# Side-chain swaps in a nanobody against a Neisseria KfrB domain

The starting design is a 112-residue nanobody (VHH) modelled against strands and loops of a KfrB domain-containing protein from Neisseria gonorrhoeae. All structures and binding effects here are computed, not measured.

Target sequence: MEAEKQRVLVLNKQHLFETEKDGKWITQAVKPAPANMKPGIYLLHTAKSPQDSVRYEGQIVFQNDSYVYQKTRQSIVTYPCPLSAPVPSVGEVV

Starting nanobody: EVQLVESGGGLVQAGGSLRLSCVASGITLSLGTNAWYRQPPGNERDWVATIFNDRTYYADSVKGRFTVSRDNAKNTLYLQMNSLEPEDTATYYCWDAIHRIWGQGTLVTVSS

Co-folded model of the target and the binder:
């Protein structure tokens, strides 16, 4: 299976979810960016599962039906979503 | 061996209180998302409450009455249930999203 490269680009107060195909980033969704989210690139495909017994703090930068993505100082951590339950919103610091 | 074990269920009169415990072994609950679900007799399993780090979330039907918490030293998830109503009657399950495991459940029966 090929791993699909995925990122969030924050630019001009917009939150762009993008996937890479044939060397090009293709915008899949656009939403307003939270005011407290820094412009830049957040490489979602580099996210790792949390280590047991380690608590991470940082801003939620993306979520879908299956996962929540949190930007820490040095990396992105991803957490599975429970079904039919609310999760932290993009922009929240947790 | 990884497991979640719920306890604290029982029969209680409407208006009463119970505290459920979910003790984890083989994993650490201090991370990510833990949740309580309940399955009323003859119905599907419904979400009740979630704790993610220091954030808590509740189903509308239990807000103000139930409190979810986590004690990392005891590796235990709690659900404090106050002002219980007959509609709260269900088997209550704890869930760990990171490891995708359920507990065995503990039955709560609320009589009118």

Numbering is sequential along each chain rather than by an antibody scheme. CDR1 lies over target S53–R55 and P82. CDR2 sets F52 against target Y79, P88 and V94 and forms salt bridges with target R55 and E92. CDR3 reaches target P50, Y67 and P80, while framework Y37 and W47 meet the target's L83–P86 loop. Each design swaps nanobody residues in the parent, the best design up to that point.

## 1. I98Q

The I98Q variant will presumably bind on par with the parent. In CDR3, I98 rests against target P50. Glutamine keeps that contact and adds hydrogen bonds to the P50 backbone and target D52, which may only repay the cost of stripping water from its amide. The parent stays.

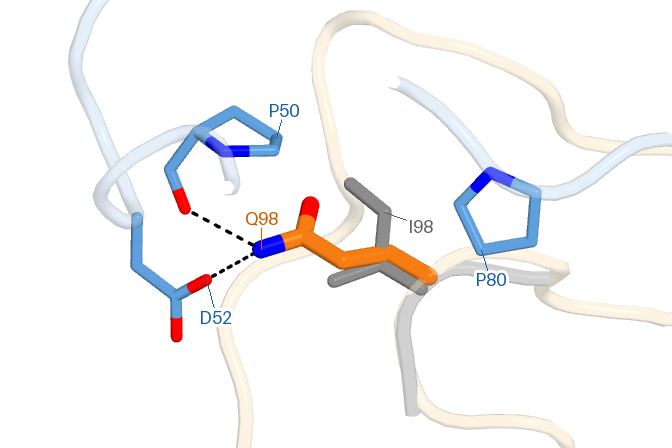
I98Q beside target P50, D52 and P80, with the old side chain gray, the new one orange and target residues blue. Each close-up shows one of several predicted models, with close polar atoms joined by dashes; only those that persist from model to model count as bonds in the text.

## 2. Y57V

Y57V weakens predicted binding and is dropped. The CDR2 tyrosine lies against target P88, whereas the valine variant cannot be placed reliably. A short, branched side chain probably lacks the reach to cover that proline.

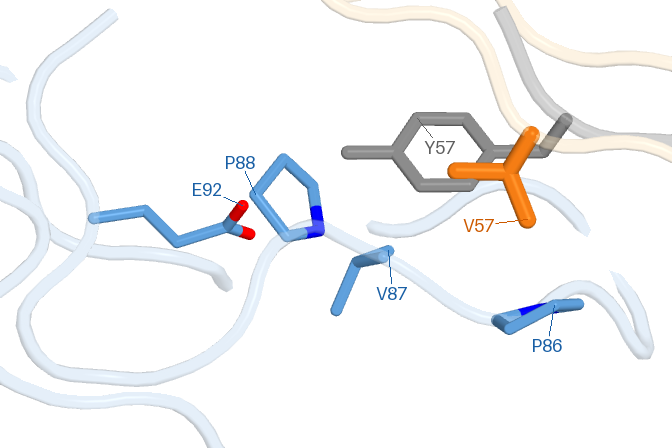
Y57V with target P86, V87, P88 and E92.

## 3. N53D and I98A

If N53D and I98A are made, binding is likely to be poorer. In the parent, CDR2 N53 hydrogen-bonds to the backbone of target Y56, and I98 touches target P50. The variant's position is uncertain. Aspartate cannot donate a hydrogen bond and alanine offers little surface, so either could be responsible. Neither is kept.

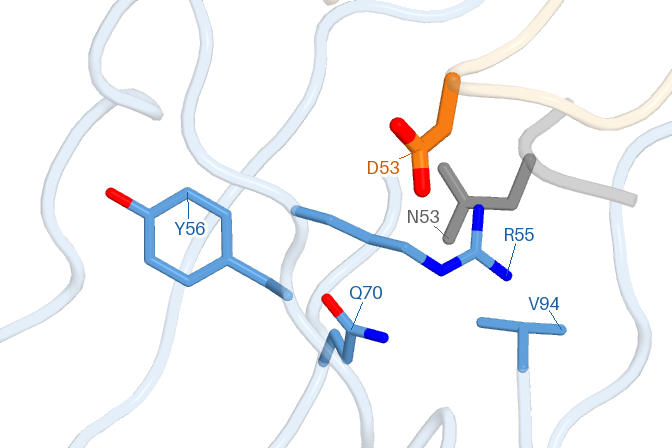
N53D with target R55, Y56, Q70 and V94.

## 4. G32M

In the G32M variant, the modelled interaction is preserved. The CDR1 glycine only grazes target Y79, while methionine lies against it. The added contact brings no evident benefit, and G32 remains.

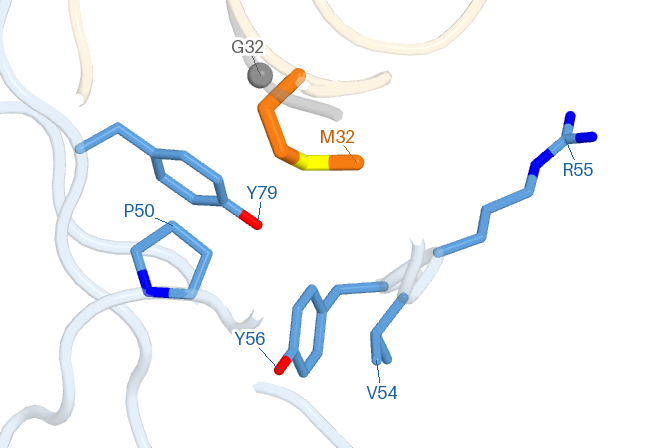
G32M with target P50, V54, R55, Y56 and Y79.

## 5. R55K

The R55K variant should bind about as well as the parent. The nanobody's R55, in CDR2, forms a salt bridge with target E92, hydrogen-bonds to the target V93 backbone and leans on target V94. Lysine retains only the V94 contact, suggesting that those polar links contribute little. The parent is unchanged.

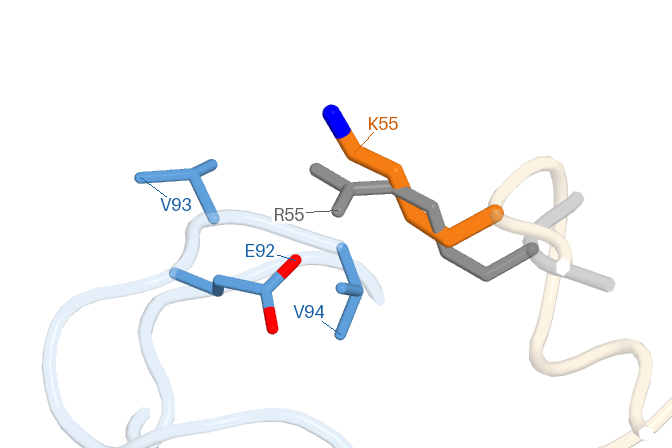
Nanobody R55K with target E92, V93 and V94.

## 6. S30M and T33N

Together, S30M and T33N leave predicted binding about the same. Methionine turns a glancing CDR1 contact with target S53 into a closer one. Asparagine meets target P82, as threonine does, and adds a hydrogen bond to the target P80 backbone. The pair is not carried forward.

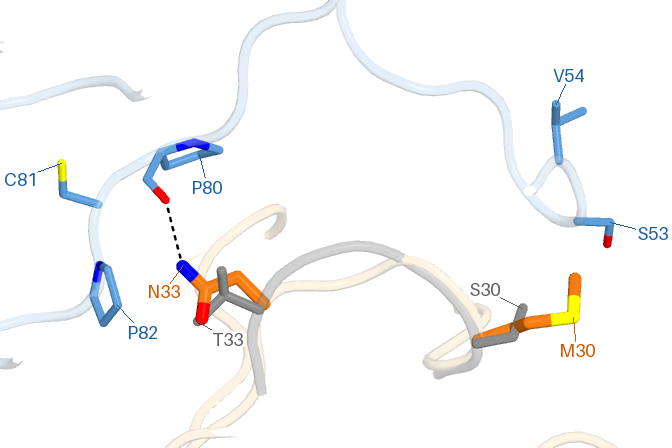
S30M and T33N with target S53, V54, P80, C81 and P82.

## 7. F52E and R100H

With F52E and R100H, binding is likely to be far poorer, and both are discarded. F52 normally covers target Y79, P88 and V94, while CDR3 R100 hydrogen-bonds to target Y67 and lies along target P80. The variant has no dependable binding geometry. A carboxylate would suit that hydrophobic patch badly, but histidine's shorter reach may also contribute.

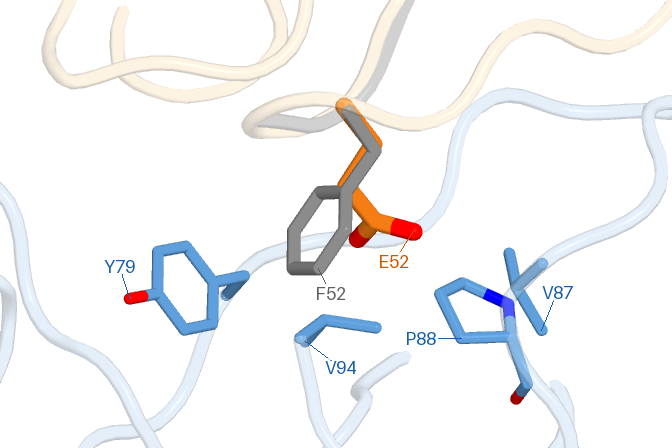
F52E, laid onto the earlier design's pose, with target Y79, V87, P88 and V94.

## 8. I98N

In the I98N variant, the computed interaction holds steady. Asparagine only brushes target P50 and P80, giving up isoleucine's closer contact with P50. As with glutamine, the site seems to tolerate a polar residue without rewarding it. I98 stays in the parent.

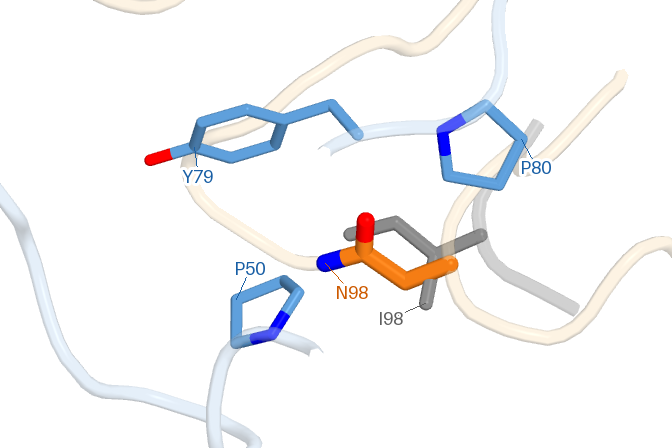
I98N with target P50, Y79 and P80.

## 9. D54E

The D54E variant will presumably match the parent. CDR2 D54 forms a salt bridge with target R55, and the longer glutamate keeps it while also resting against the arginine. Either acid appears adequate, and D54 is retained.

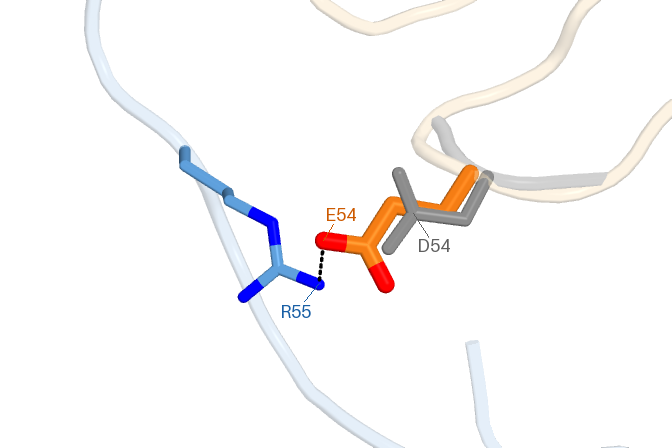
D54E with target R55.

## 10. L31Y and A97S

L31Y with A97S improves predicted binding, and this design becomes the parent. Tyrosine in CDR1 covers target S53, V54 and R55, just as leucine does. In CDR3, alanine skims target P80, and serine extends this light contact to C81 and P82. The broader ring may fit better, but the contacts neither explain the gain clearly nor assign it to one swap.

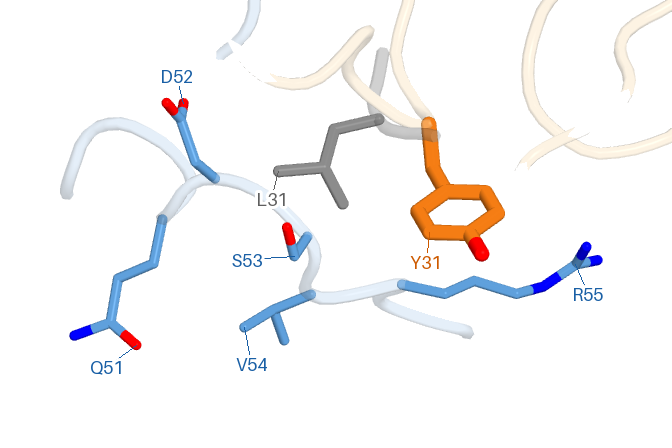
L31Y with target Q51, D52, S53, V54 and R55.

## 11. T28I and F52H

If T28I and F52H are made, binding is likely to be poorer. CDR1 T28 touches and hydrogen-bonds to target S53, and F52 sits on target Y79, P88 and V94. The variant cannot be positioned with certainty. Isoleucine lacks the hydroxyl and histidine brings polarity to a hydrophobic patch, so either may be costly. The parent stands.

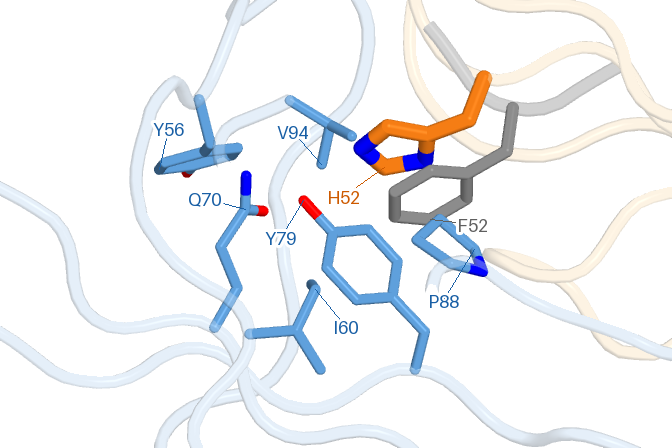
F52H with target Y56, I60, Q70, Y79, P88 and V94.

## 12. W95Y

In the W95Y variant, the modelled interaction is strengthened, giving a new parent. Tryptophan at the base of CDR3 presses on target P82, whereas tyrosine only lightly meets P82 and L83. Added contact does not explain this result, though a smaller ring might let the loop settle more comfortably.

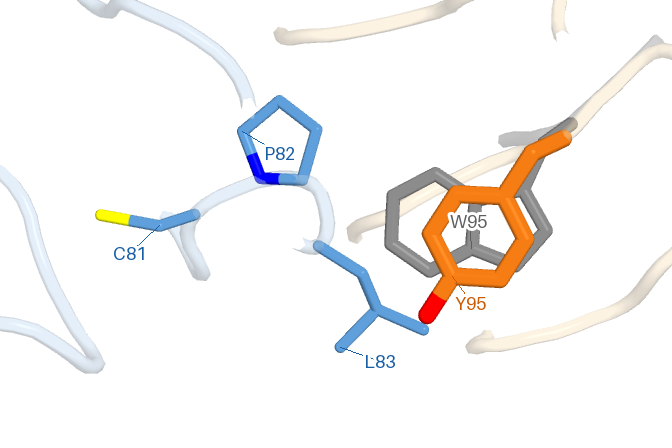
W95Y with target C81, P82 and L83.

## 13. T33F

The T33F variant is expected to bind far more strongly than the parent, which it replaces. Threonine reaches only target P82, but phenylalanine extends to target V68, Y79, V87 and P88 as well. The ring appears to fill a hydrophobic hollow that threonine, like asparagine in design 6, leaves largely vacant. Nanobody N53 also gains a hydrogen bond to target R55.

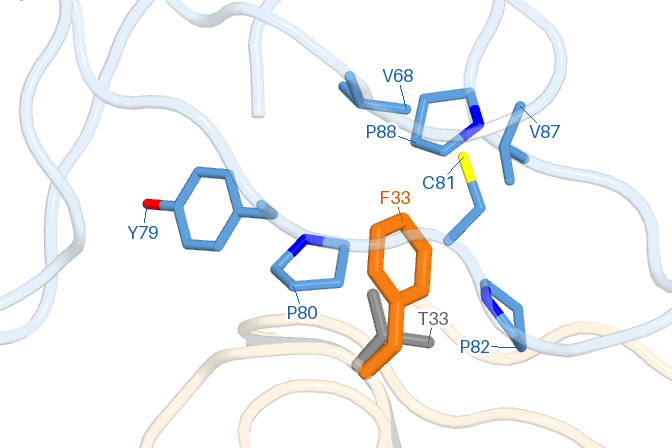
T33F with target V68, Y79, P80, C81, P82, V87 and P88.

## 14. Y57F and I98L

Y57F with I98L improves predicted binding, and both are carried forward. Phenylalanine spreads from target P88 onto P86 and V87, while leucine spans target P50 and P80. Meanwhile, nanobody N53 loses its new hydrogen bond, and nanobody R55 lets go of target V93 and V94. Wider nonpolar contact with the prolines plausibly outweighs these losses, although each swap's share is unknown.

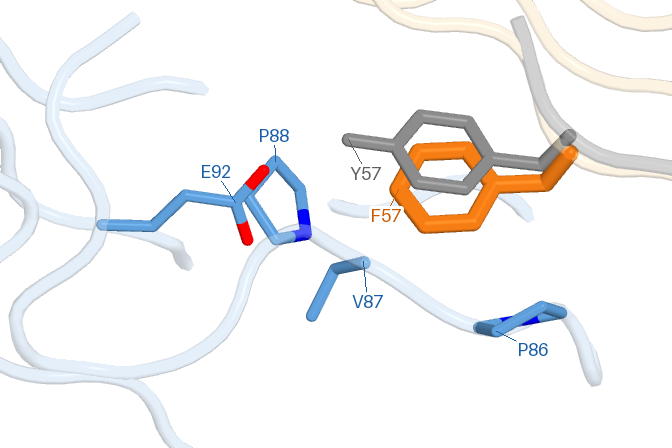
Y57F with target P86, V87, P88 and E92.

## 15. F52P and D54I

With F52P and D54I, binding is likely to be far poorer, and the parent is kept. Proline gives up the hold on target Y79, P88 and V94 and finds no lasting partner. Isoleucine trades the salt bridge with target R55 for contact with P88 and V94. The lost ring, the lost charge or a distorted CDR2 could each contribute.

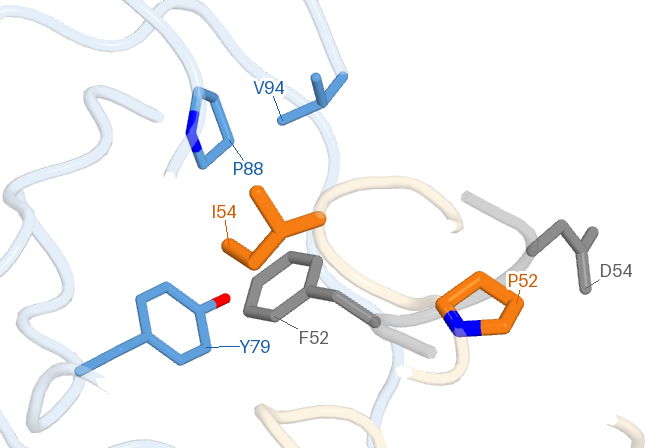
F52P and D54I with target Y79, P88 and V94, the old binder laid onto the new pose.

## 16. F57L

In the F57L variant, the predicted interaction is preserved. Leucine touches target V87 but releases P86 and P88. Nanobody F52 also leaves P88, while nanobody R55 regains target V94. Given the earlier valine result, sufficient reach may matter more here than aromaticity. F57 remains.

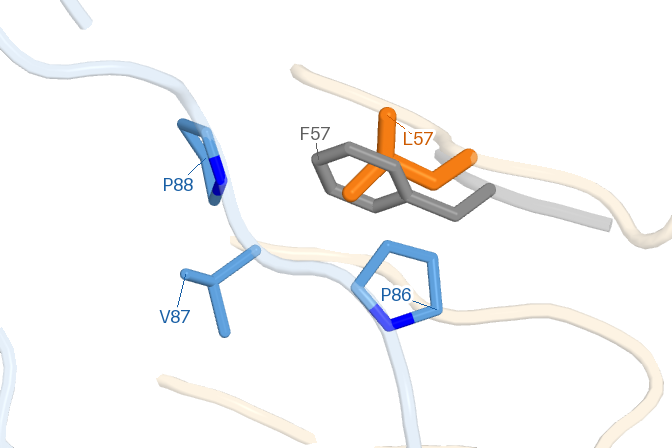
F57L with target P86, V87 and P88.

## The final design and what the target favors

Design 14 is the best overall, carrying L31Y, T33F, Y57F, W95Y, A97S and I98L. Its interface is modelled with confidence, and its predicted binding is far stronger than the starting design's.

Final nanobody: EVQLVESGGGLVQAGGSLRLSCVASGITLSYGFNAWYRQPPGNERDWVATIFNDRTFYADSVKGRFTVSRDNAKNTLYLQMNSLEPEDTATYYCYDSLHRIWGQGTLVTVSS

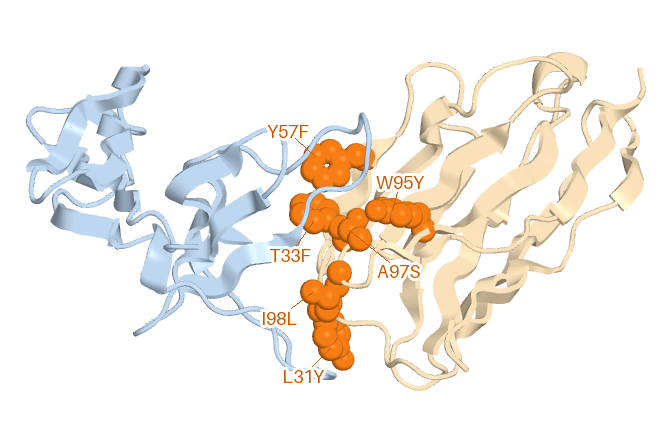
The final complex, with the target pale blue, the nanobody pale orange and side chains that differ from the start as orange spheres.

The predictions chiefly favor hydrophobic coverage of target V68, Y79 and the proline-rich P80–P88 stretch. On the nanobody, phenylalanine at 33 gives the clearest gain. F52 lies on the same patch, and every design replacing it fares worse, although always alongside another swap. Position 57 suits phenylalanine or leucine, and 95 prefers tyrosine to tryptophan. Y31 with S97, and L98 with F57, are supported only as pairs.

Around this core, the models retain nanobody Y37, W47 and W102 along the target's L83–P86 loop, N53 at the target Y56 backbone, an acid at 54 facing target R55, and R100 at target Y67. Extra hydrogen bonds from 33 or 98 bring no evident gain, and the salt bridge to target E92 seems dispensable. The predictions argue against valine at 57 and, less directly, against charged, polar or proline replacements for F52.